Biochemist: Which surface of the target does this nanobody cover? The target is a bacterial enoyl-CoA hydratase, and these are the sequences.

Target: MRIATRSLKYGFPIARTLGNCLSAATLARLVGLLGEATVIDMLYTSRLIEADEALRIGLVNEVVEDHEAVVARSDALARQIAGHAPLTLRVTKELLRRLRHRLPVVDDDDLIGMVYTSADFKEGMAAFLEKRKPNWQGR

Starting nanobody: QVQLVESGGGLVQAGGSLRLSCAASGFTFSSGNFYWYRQAPGKEREWVAAIIVFFDITEYADSVKGRFTISRDNAKNTVYLQMNSLKPEDTAVYYCYVWPYDGYWGQGTQVTVSA

The two are predicted to dock like this:
């Protein structure tokens, strides 16, 4: 269960910033949660989504004003859940875990290696340290 | 303003353990995508481990799988790197890196593993 503050900004600005990548396993989990179209939009544009959009697309279950409200709401939810059948909750959690592990395994070593050894990845690190915009070359 | 402060480095004998900490501030911790990188003398900075805090997803470089564990404590806004079975080859400055926005590096913490 996910609770966000009104100030949430969330995304994967990897193509704009460091020039790194996500694994196939991570992408598969994001697509399962958000749908492929949303995942492509976030990764390709490097845009950050805000709290209202996060709620609409199912990234979060609830939006509250600040961190203190997150703590208070989390505590209230924990007390509510603690009054329910513990075995049912534990079995449900484990079955959801097993379903996530049924996603196909994809060999991504070649592509991850290509990105992390690329000139662009080195440029992303250098540009950050030099406080300048990266100059991407595609290699 | 975003700040990352690494700590927990030091000198340890081969086979020993250390736990590195990366204390984060200036952004919503749960939205952070954290990386550990390391840089040995005369070498380029290399990726070690990652955690996507929001989804509790962890990933590791092959050279550290089974020996290192990345974790987090949301209450302390801190990411950890538990390093076990350390080898002299693990000697490096270890850096914490985070995004969402423009990406931020910590100052690094030295880890030295003696034979």

Structural biologist: It covers the target's loop around Tyr10, a nonpolar patch including Leu30, Leu33 and Leu59, and the helices carrying Arg16 and Phe121. Numbering runs sequentially along each chain, without an antibody scheme. The structures and binding effects are all predictions and may be mistaken.

Biochemist: Every replacement is in the nanobody. What happens with Asn33 to Glu in CDR1 and Phe54 to Leu in CDR2?

Structural biologist: Asn33 grazes the target's Tyr10, Gly11 and Phe12, while Phe54 rests against its Arg2, Tyr10, Leu59 and Val60. The design is predicted to bind far worse than the start, with no reliable placement. Leucine may underfill that patch, or the new charge may be unwelcome.

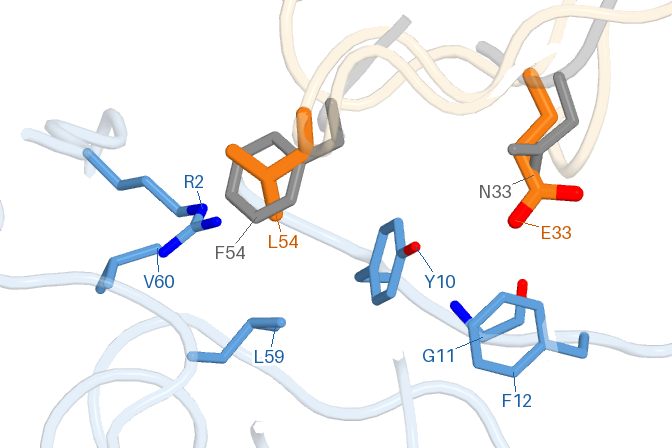
Phe54 to Leu and Asn33 to Glu near the target's Arg2, Tyr10 and Phe12, with old side chains gray, new ones orange and target residues blue. In every panel, a dashed line is a polar contact in that particular model; some don't hold up in repeat predictions, and the text doesn't count them.

Biochemist: And Asn33 to Phe with Phe55 to Leu?

Structural biologist: Asn33 makes only those light contacts. Phe55, in CDR2, lies against the target's Arg2, Tyr10, Leu30, Leu33 and Leu59, with a backbone hydrogen bond to Arg29. This is a poorer predicted binder, and its position is uncertain. Losing a ring with so many neighbors could matter, as could crowding at 33.

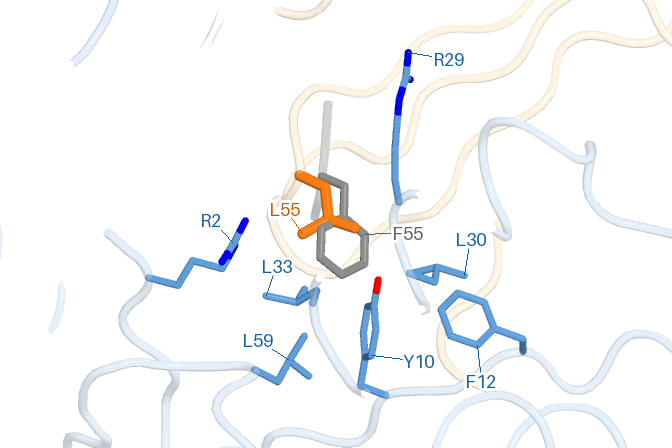
Phe55 to Leu among the target's Arg2, Leu30, Leu33 and Leu59.

Biochemist: What about two tyrosines, Ile57 to Tyr and Asp102 to Tyr?

Structural biologist: Ile57 in CDR2 touches the target's Arg29, and Asp102 in CDR3 forms a salt bridge with its Arg16. The calculation strongly disfavors the pair and finds no dependable arrangement. The rings may simply be too bulky.

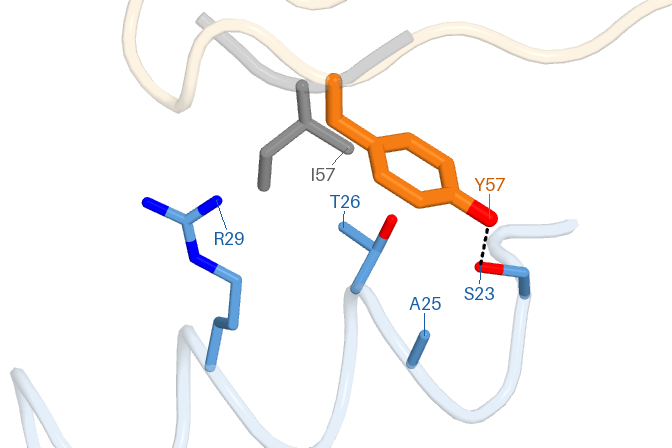
Ile57 to Tyr beside the target's Thr26 and Arg29.

Biochemist: How do Ile52 to Asp and Glu59 to Gln fare?

Structural biologist: Both are in CDR2. Ile52 brushes the target's Tyr10, Phe12 and Thr26, and Glu59 hydrogen-bonds to its Ser23 and Thr26. Predicted binding is about unchanged, so the start remains the current lead. Asp52 makes little contact, and Gln59 touches Ser23 without either hydrogen bond. Small gains and losses elsewhere may cancel.

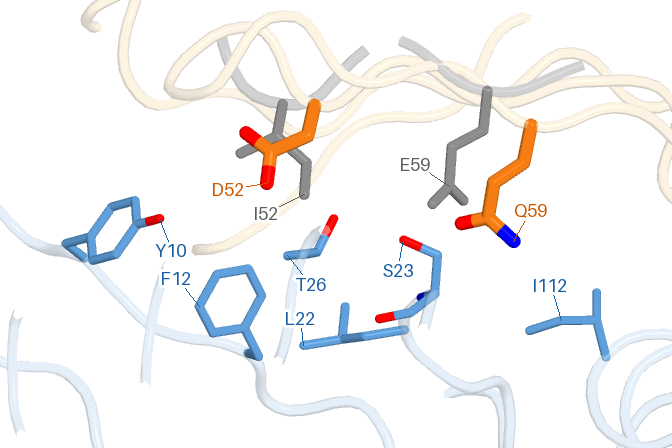
Glu59 to Gln and Ile52 to Asp near the target's Phe12, Ser23 and Thr26.

Biochemist: Suppose we take Tyr35 to Trp and Phe54 to Trp.

Structural biologist: Tyr35 in CDR1 hydrogen-bonds to the target's Asn20, and Phe54 covers the patch around its Tyr10 and Val60. This design is expected to be a stronger binder and becomes the current lead, carrying both tryptophans forward. Trp54 keeps the old contacts and adds the target's Leu8, while Trp35 only skims its Asn20 and Tyr116. The broader ring at 54 plausibly helps, though the two effects aren't separated.

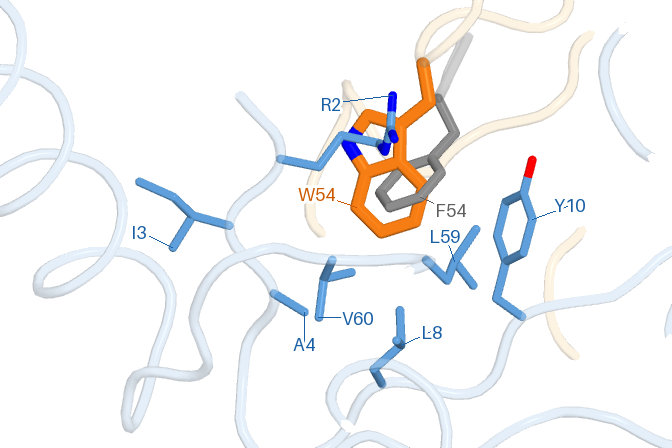
Phe54 to Trp against the target's Arg2, Leu8, Tyr10, Leu59 and Val60.

Biochemist: On that background, what of Phe55 to Lys with Tyr101 to Glu?

Structural biologist: Phe55 now contacts the target's Arg2, Arg29, Leu30 and Leu33, and Tyr101 in CDR3 leans on its Lys9. The result is a much poorer predicted binder with no trustworthy placement. Lysine would bring positive charge among leucines and arginines, a likely mismatch.

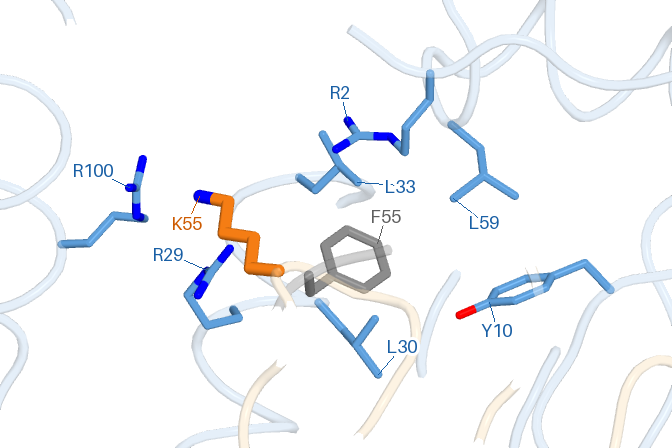
Phe55 to Lys near the target's Arg2, Arg29 and Leu30, with the variant laid onto the earlier design's pose.

Biochemist: And Phe55 to Tyr with Pro100 to Thr?

Structural biologist: Phe55 sits against the same target leucines, and Pro100 in CDR3 hardly reaches the target's Lys9. This one is predicted to bind far worse than the current lead, again without a settled position. A hydroxyl may be costly to bury at 55, though threonine could also alter CDR3.

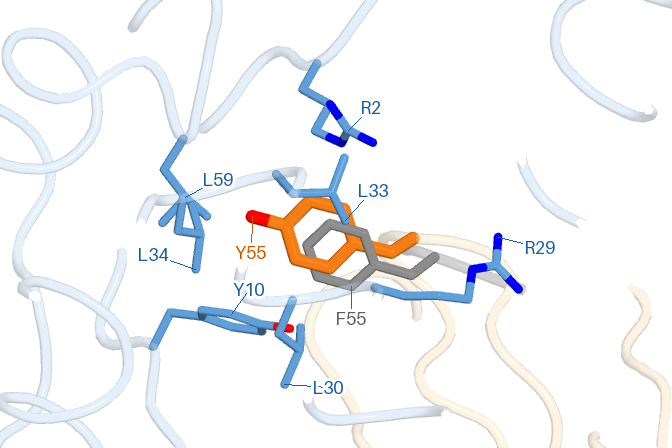
Phe55 to Tyr beside the target's Leu30, Leu33 and Leu34.

Biochemist: What do Ser31 to Tyr and Ile57 to Gln do?

Structural biologist: Ser31 in CDR1 grazes the target's Leu8 and Tyr10, while Ile57 rests on its Thr26 and Arg29. The calculation disfavors this design. The nanobody docks differently, with Tyr31 on the target's Asp109, Gly113 and Thr117, and Gln57 on its Lys122. Either replacement might unsettle the original fit.

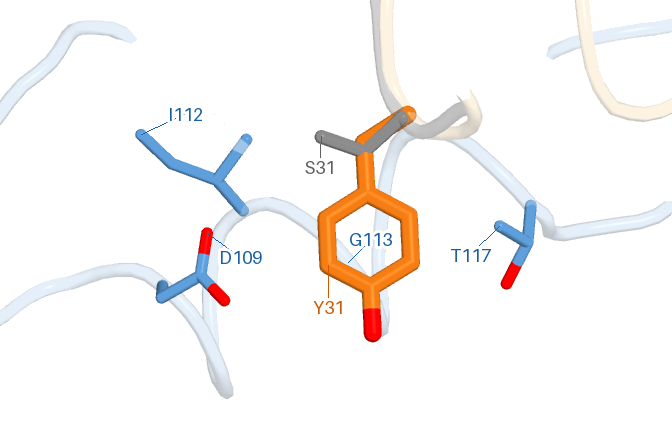
Ser31 to Tyr near the target's Asp109, Gly113 and Thr117, with the old binder laid onto the new pose.

Biochemist: How about Phe55 to Ile with Glu59 to Ala?

Structural biologist: Phe55 occupies the target's leucine patch, and Glu59 hydrogen-bonds to its Ser23. A much weaker binder is expected, and no convincing complex emerges. Isoleucine may not reproduce the ring's flat packing, and alanine cannot make that hydrogen bond.

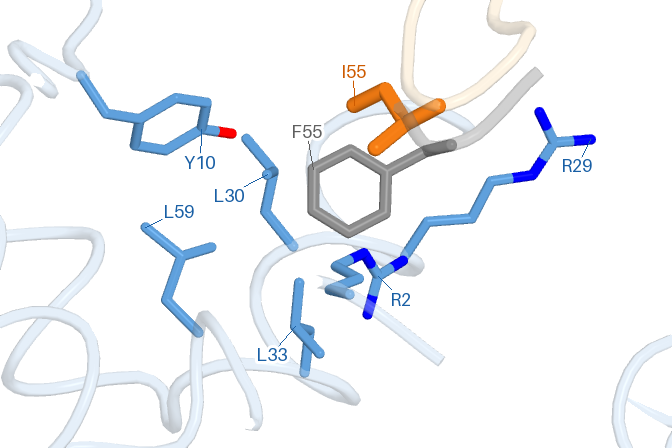
Phe55 to Ile among the target's Arg2, Leu30, Leu33 and Leu59.

Biochemist: And Ser31 to Thr with Asp102 to Glu?

Structural biologist: Ser31 lies lightly on the target's Leu8 and Tyr10, and Asp102 pairs with its Arg16. The design is predicted to bind about as well as the current lead, which stays. Thr31 packs against the target's Tyr10 and Phe55 regains its Leu59, but Glu102 has no lasting contact. Perhaps the packing offsets the salt bridge, or the bridge contributes little.

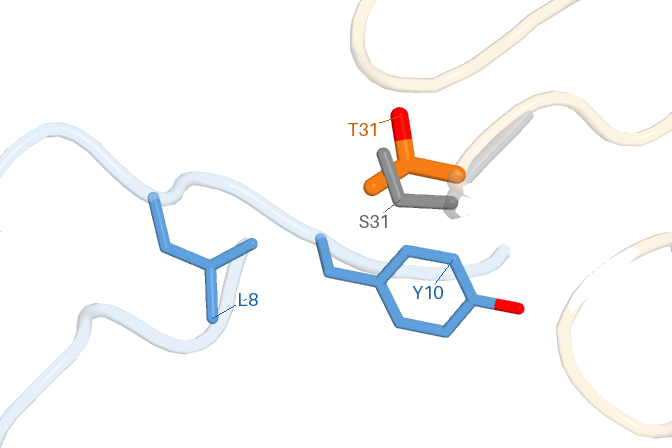
Ser31 to Thr beside the target's Leu8 and Tyr10.

Biochemist: What follows from Asn33 to Ala and Tyr101 to Gln?

Structural biologist: In the current lead, Asn33 hydrogen-bonds to the target's Tyr10 and packs against that ring and Phe12. Tyr101 touches the target's Lys9. The pair is predicted to bind worse. Ala33 makes no persistent contact, and Gln101 only brushes Lys9. Losing the asparagine's hydrogen bond and packing is a reasonable explanation.

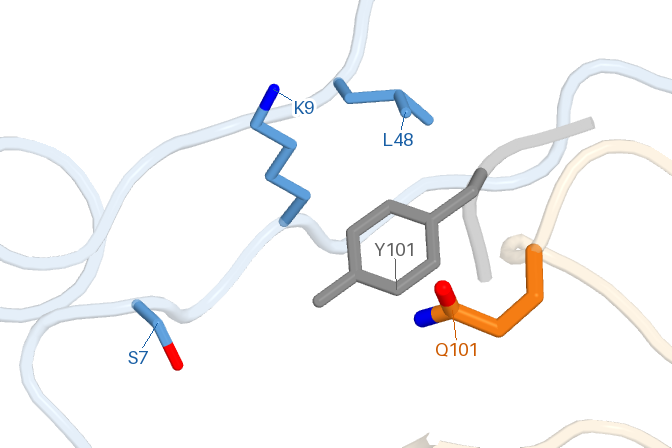
Tyr101 to Gln near the target's Lys9 and Leu48.

Biochemist: Take Tyr97 to Arg with Tyr101 to Glu.

Structural biologist: Tyr97 in CDR3 lies against the target's Leu18 and Phe128, and Tyr101 against its Lys9. This is heavily disfavored by the calculation, with no reliable docking. Arginine probably suits those nonpolar neighbors poorly, although it isn't tested alone.

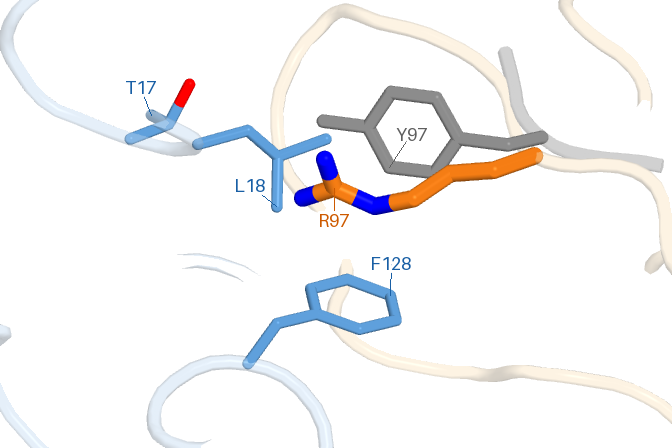
Tyr97 to Arg beside the target's Thr17, Leu18 and Phe128.

Biochemist: What about Ile52 to Trp and Ile57 to Asn?

Structural biologist: Ile52 now packs against the target's Phe12 and Thr26, and Ile57 against its Thr26 and Arg29. The design is expected to be a far weaker binder, and its placement is unclear. Tryptophan may be too large here, while asparagine gives up nonpolar surface.

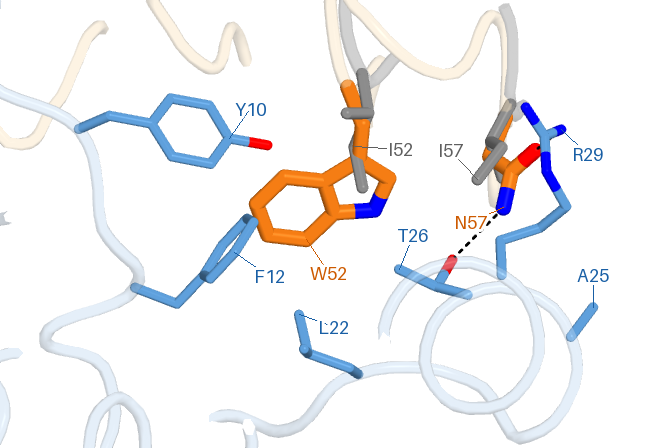
Ile52 to Trp and Ile57 to Asn near the target's Phe12, Thr26 and Arg29.

Biochemist: And Pro100 to Leu with Gly103 to Arg?

Structural biologist: These CDR3 residues make only glancing contact, Pro100 with the target's Lys9 and Gly103 with its Phe128. Predicted binding is much worse, with no well-defined complex. Such light contacts don't explain it, but the loop may need glycine's small size or flexibility.

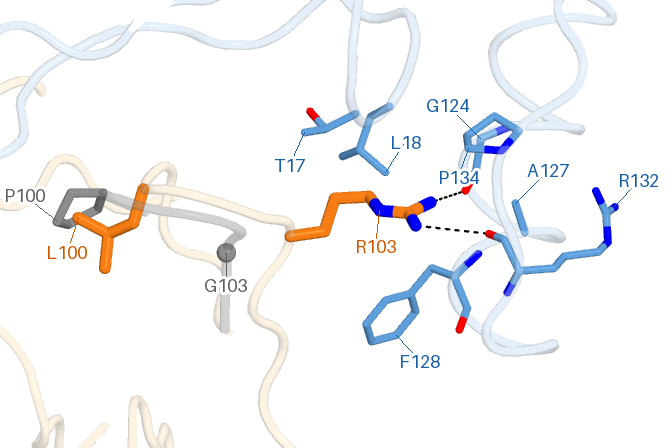
Gly103 to Arg and Pro100 to Leu, with the target's Thr17, Leu18 and Phe128.

Biochemist: How do Glu59 to Asp and Trp99 to Gln fare?

Structural biologist: Glu59 hydrogen-bonds to the target's Ser23, and Trp99 in CDR3 covers its Gly11 and Pro13. The calculation strongly favors this design, so both replacements enter the current lead. Asp59 bonds to the target's Ser23 and Thr26, while Gln99 packs on its Pro13 and Ile14 and bonds to Thr17. The nanobody's Trp35, Ile52 and Trp54 gain contacts too, though Phe55 loses its backbone bond. Smaller polar side chains may allow closer seating, but neither can take sole credit.

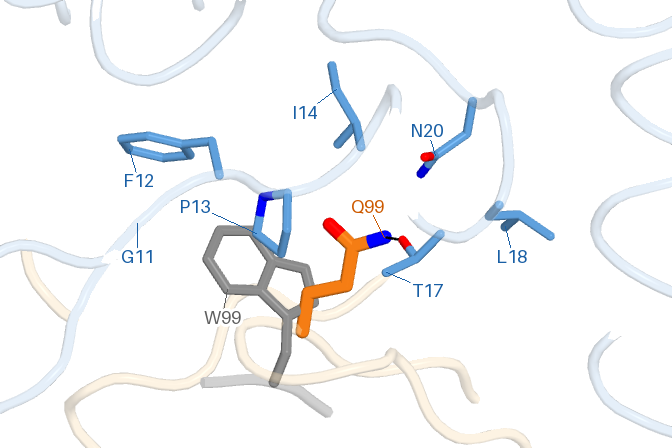
Trp99 to Gln near the target's Pro13, Ile14 and Thr17.

Biochemist: What happens with Pro100 to Ile and Tyr101 to Glu?

Structural biologist: Pro100 skims the target's Pro13 and Leu48. Tyr101 now touches its Lys9 and Leu48, with a backbone hydrogen bond to Arg16. This is a better predicted binder and becomes the current lead. Ile100 stays peripheral, and Glu101 keeps the backbone bond and Leu48 contact but leaves Lys9. The contacts don't explain the gain, though negative charge may suit those basic neighbors. Glu101's earlier poor showings may therefore reflect its partner replacements or the different background.

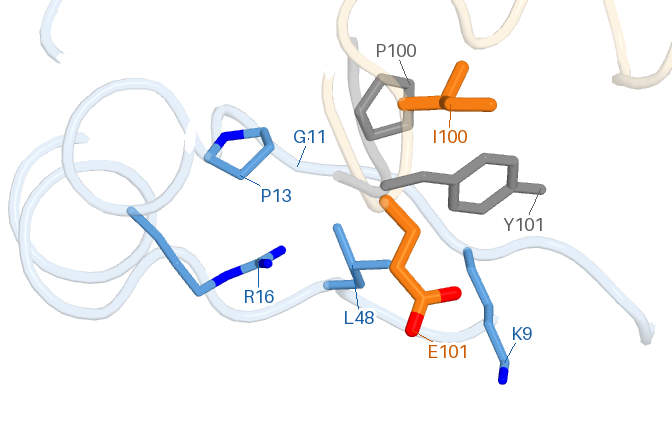
Tyr101 to Glu and Pro100 to Ile near the target's Lys9, Pro13, Arg16 and Leu48.

Biochemist: Which design is best overall?

Structural biologist: That last one, with Trp35, Trp54, Asp59, Gln99, Ile100 and Glu101. It is predicted to bind far better than the start, with a confidently modelled interface.

Final nanobody: QVQLVESGGGLVQAGGSLRLSCAASGFTFSSGNFWWYRQAPGKEREWVAAIIVWFDITDYADSVKGRFTISRDNAKNTVYLQMNSLKPEDTAVYYCYVQIEDGYWGQGTQVTVSA

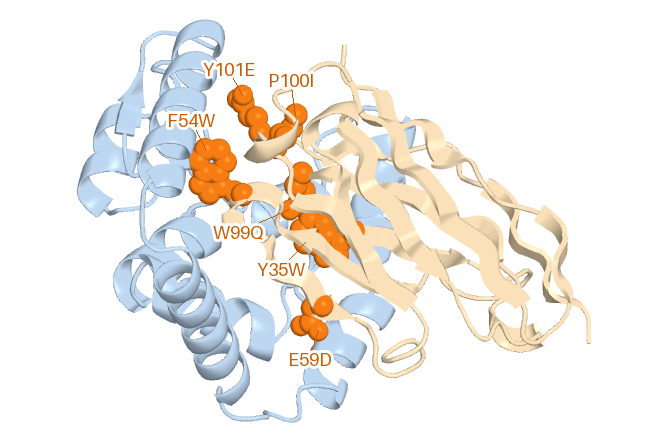
The final complex, with the target pale blue, the nanobody pale orange and side chains that differ from the start as orange spheres.

Biochemist: So what does this target want from a binder?

Structural biologist: The predictions favor aromatic rings in CDR2, with Trp54 over the target's Arg2, Tyr10 and Val60, and Phe55 against its Leu30, Leu33 and Leu34. Isoleucines at 52 and 57 add nonpolar packing nearby. They also favor compact hydrogen-bonding groups: Asn33 at the target's Tyr10 and Gly11, Asp59 at its Ser23 and Thr26, and Gln99 at its Thr17 and Asn20.

Around these, Trp35 covers the target's Ile14, Tyr97 its Leu18, and acidic Glu101 and Asp102 meet its Arg16. The framework's Tyr37, Trp47 and Trp105, untested here, cover the target's Tyr116, Phe121 and Phe128.

Since replacements come in pairs, individual blame is tentative. Still, the predictions argue against shrinking the ring at 54, putting large side chains at 52 or arginine at 97 or 103, and replacing Asn33, Ile57 or especially Phe55.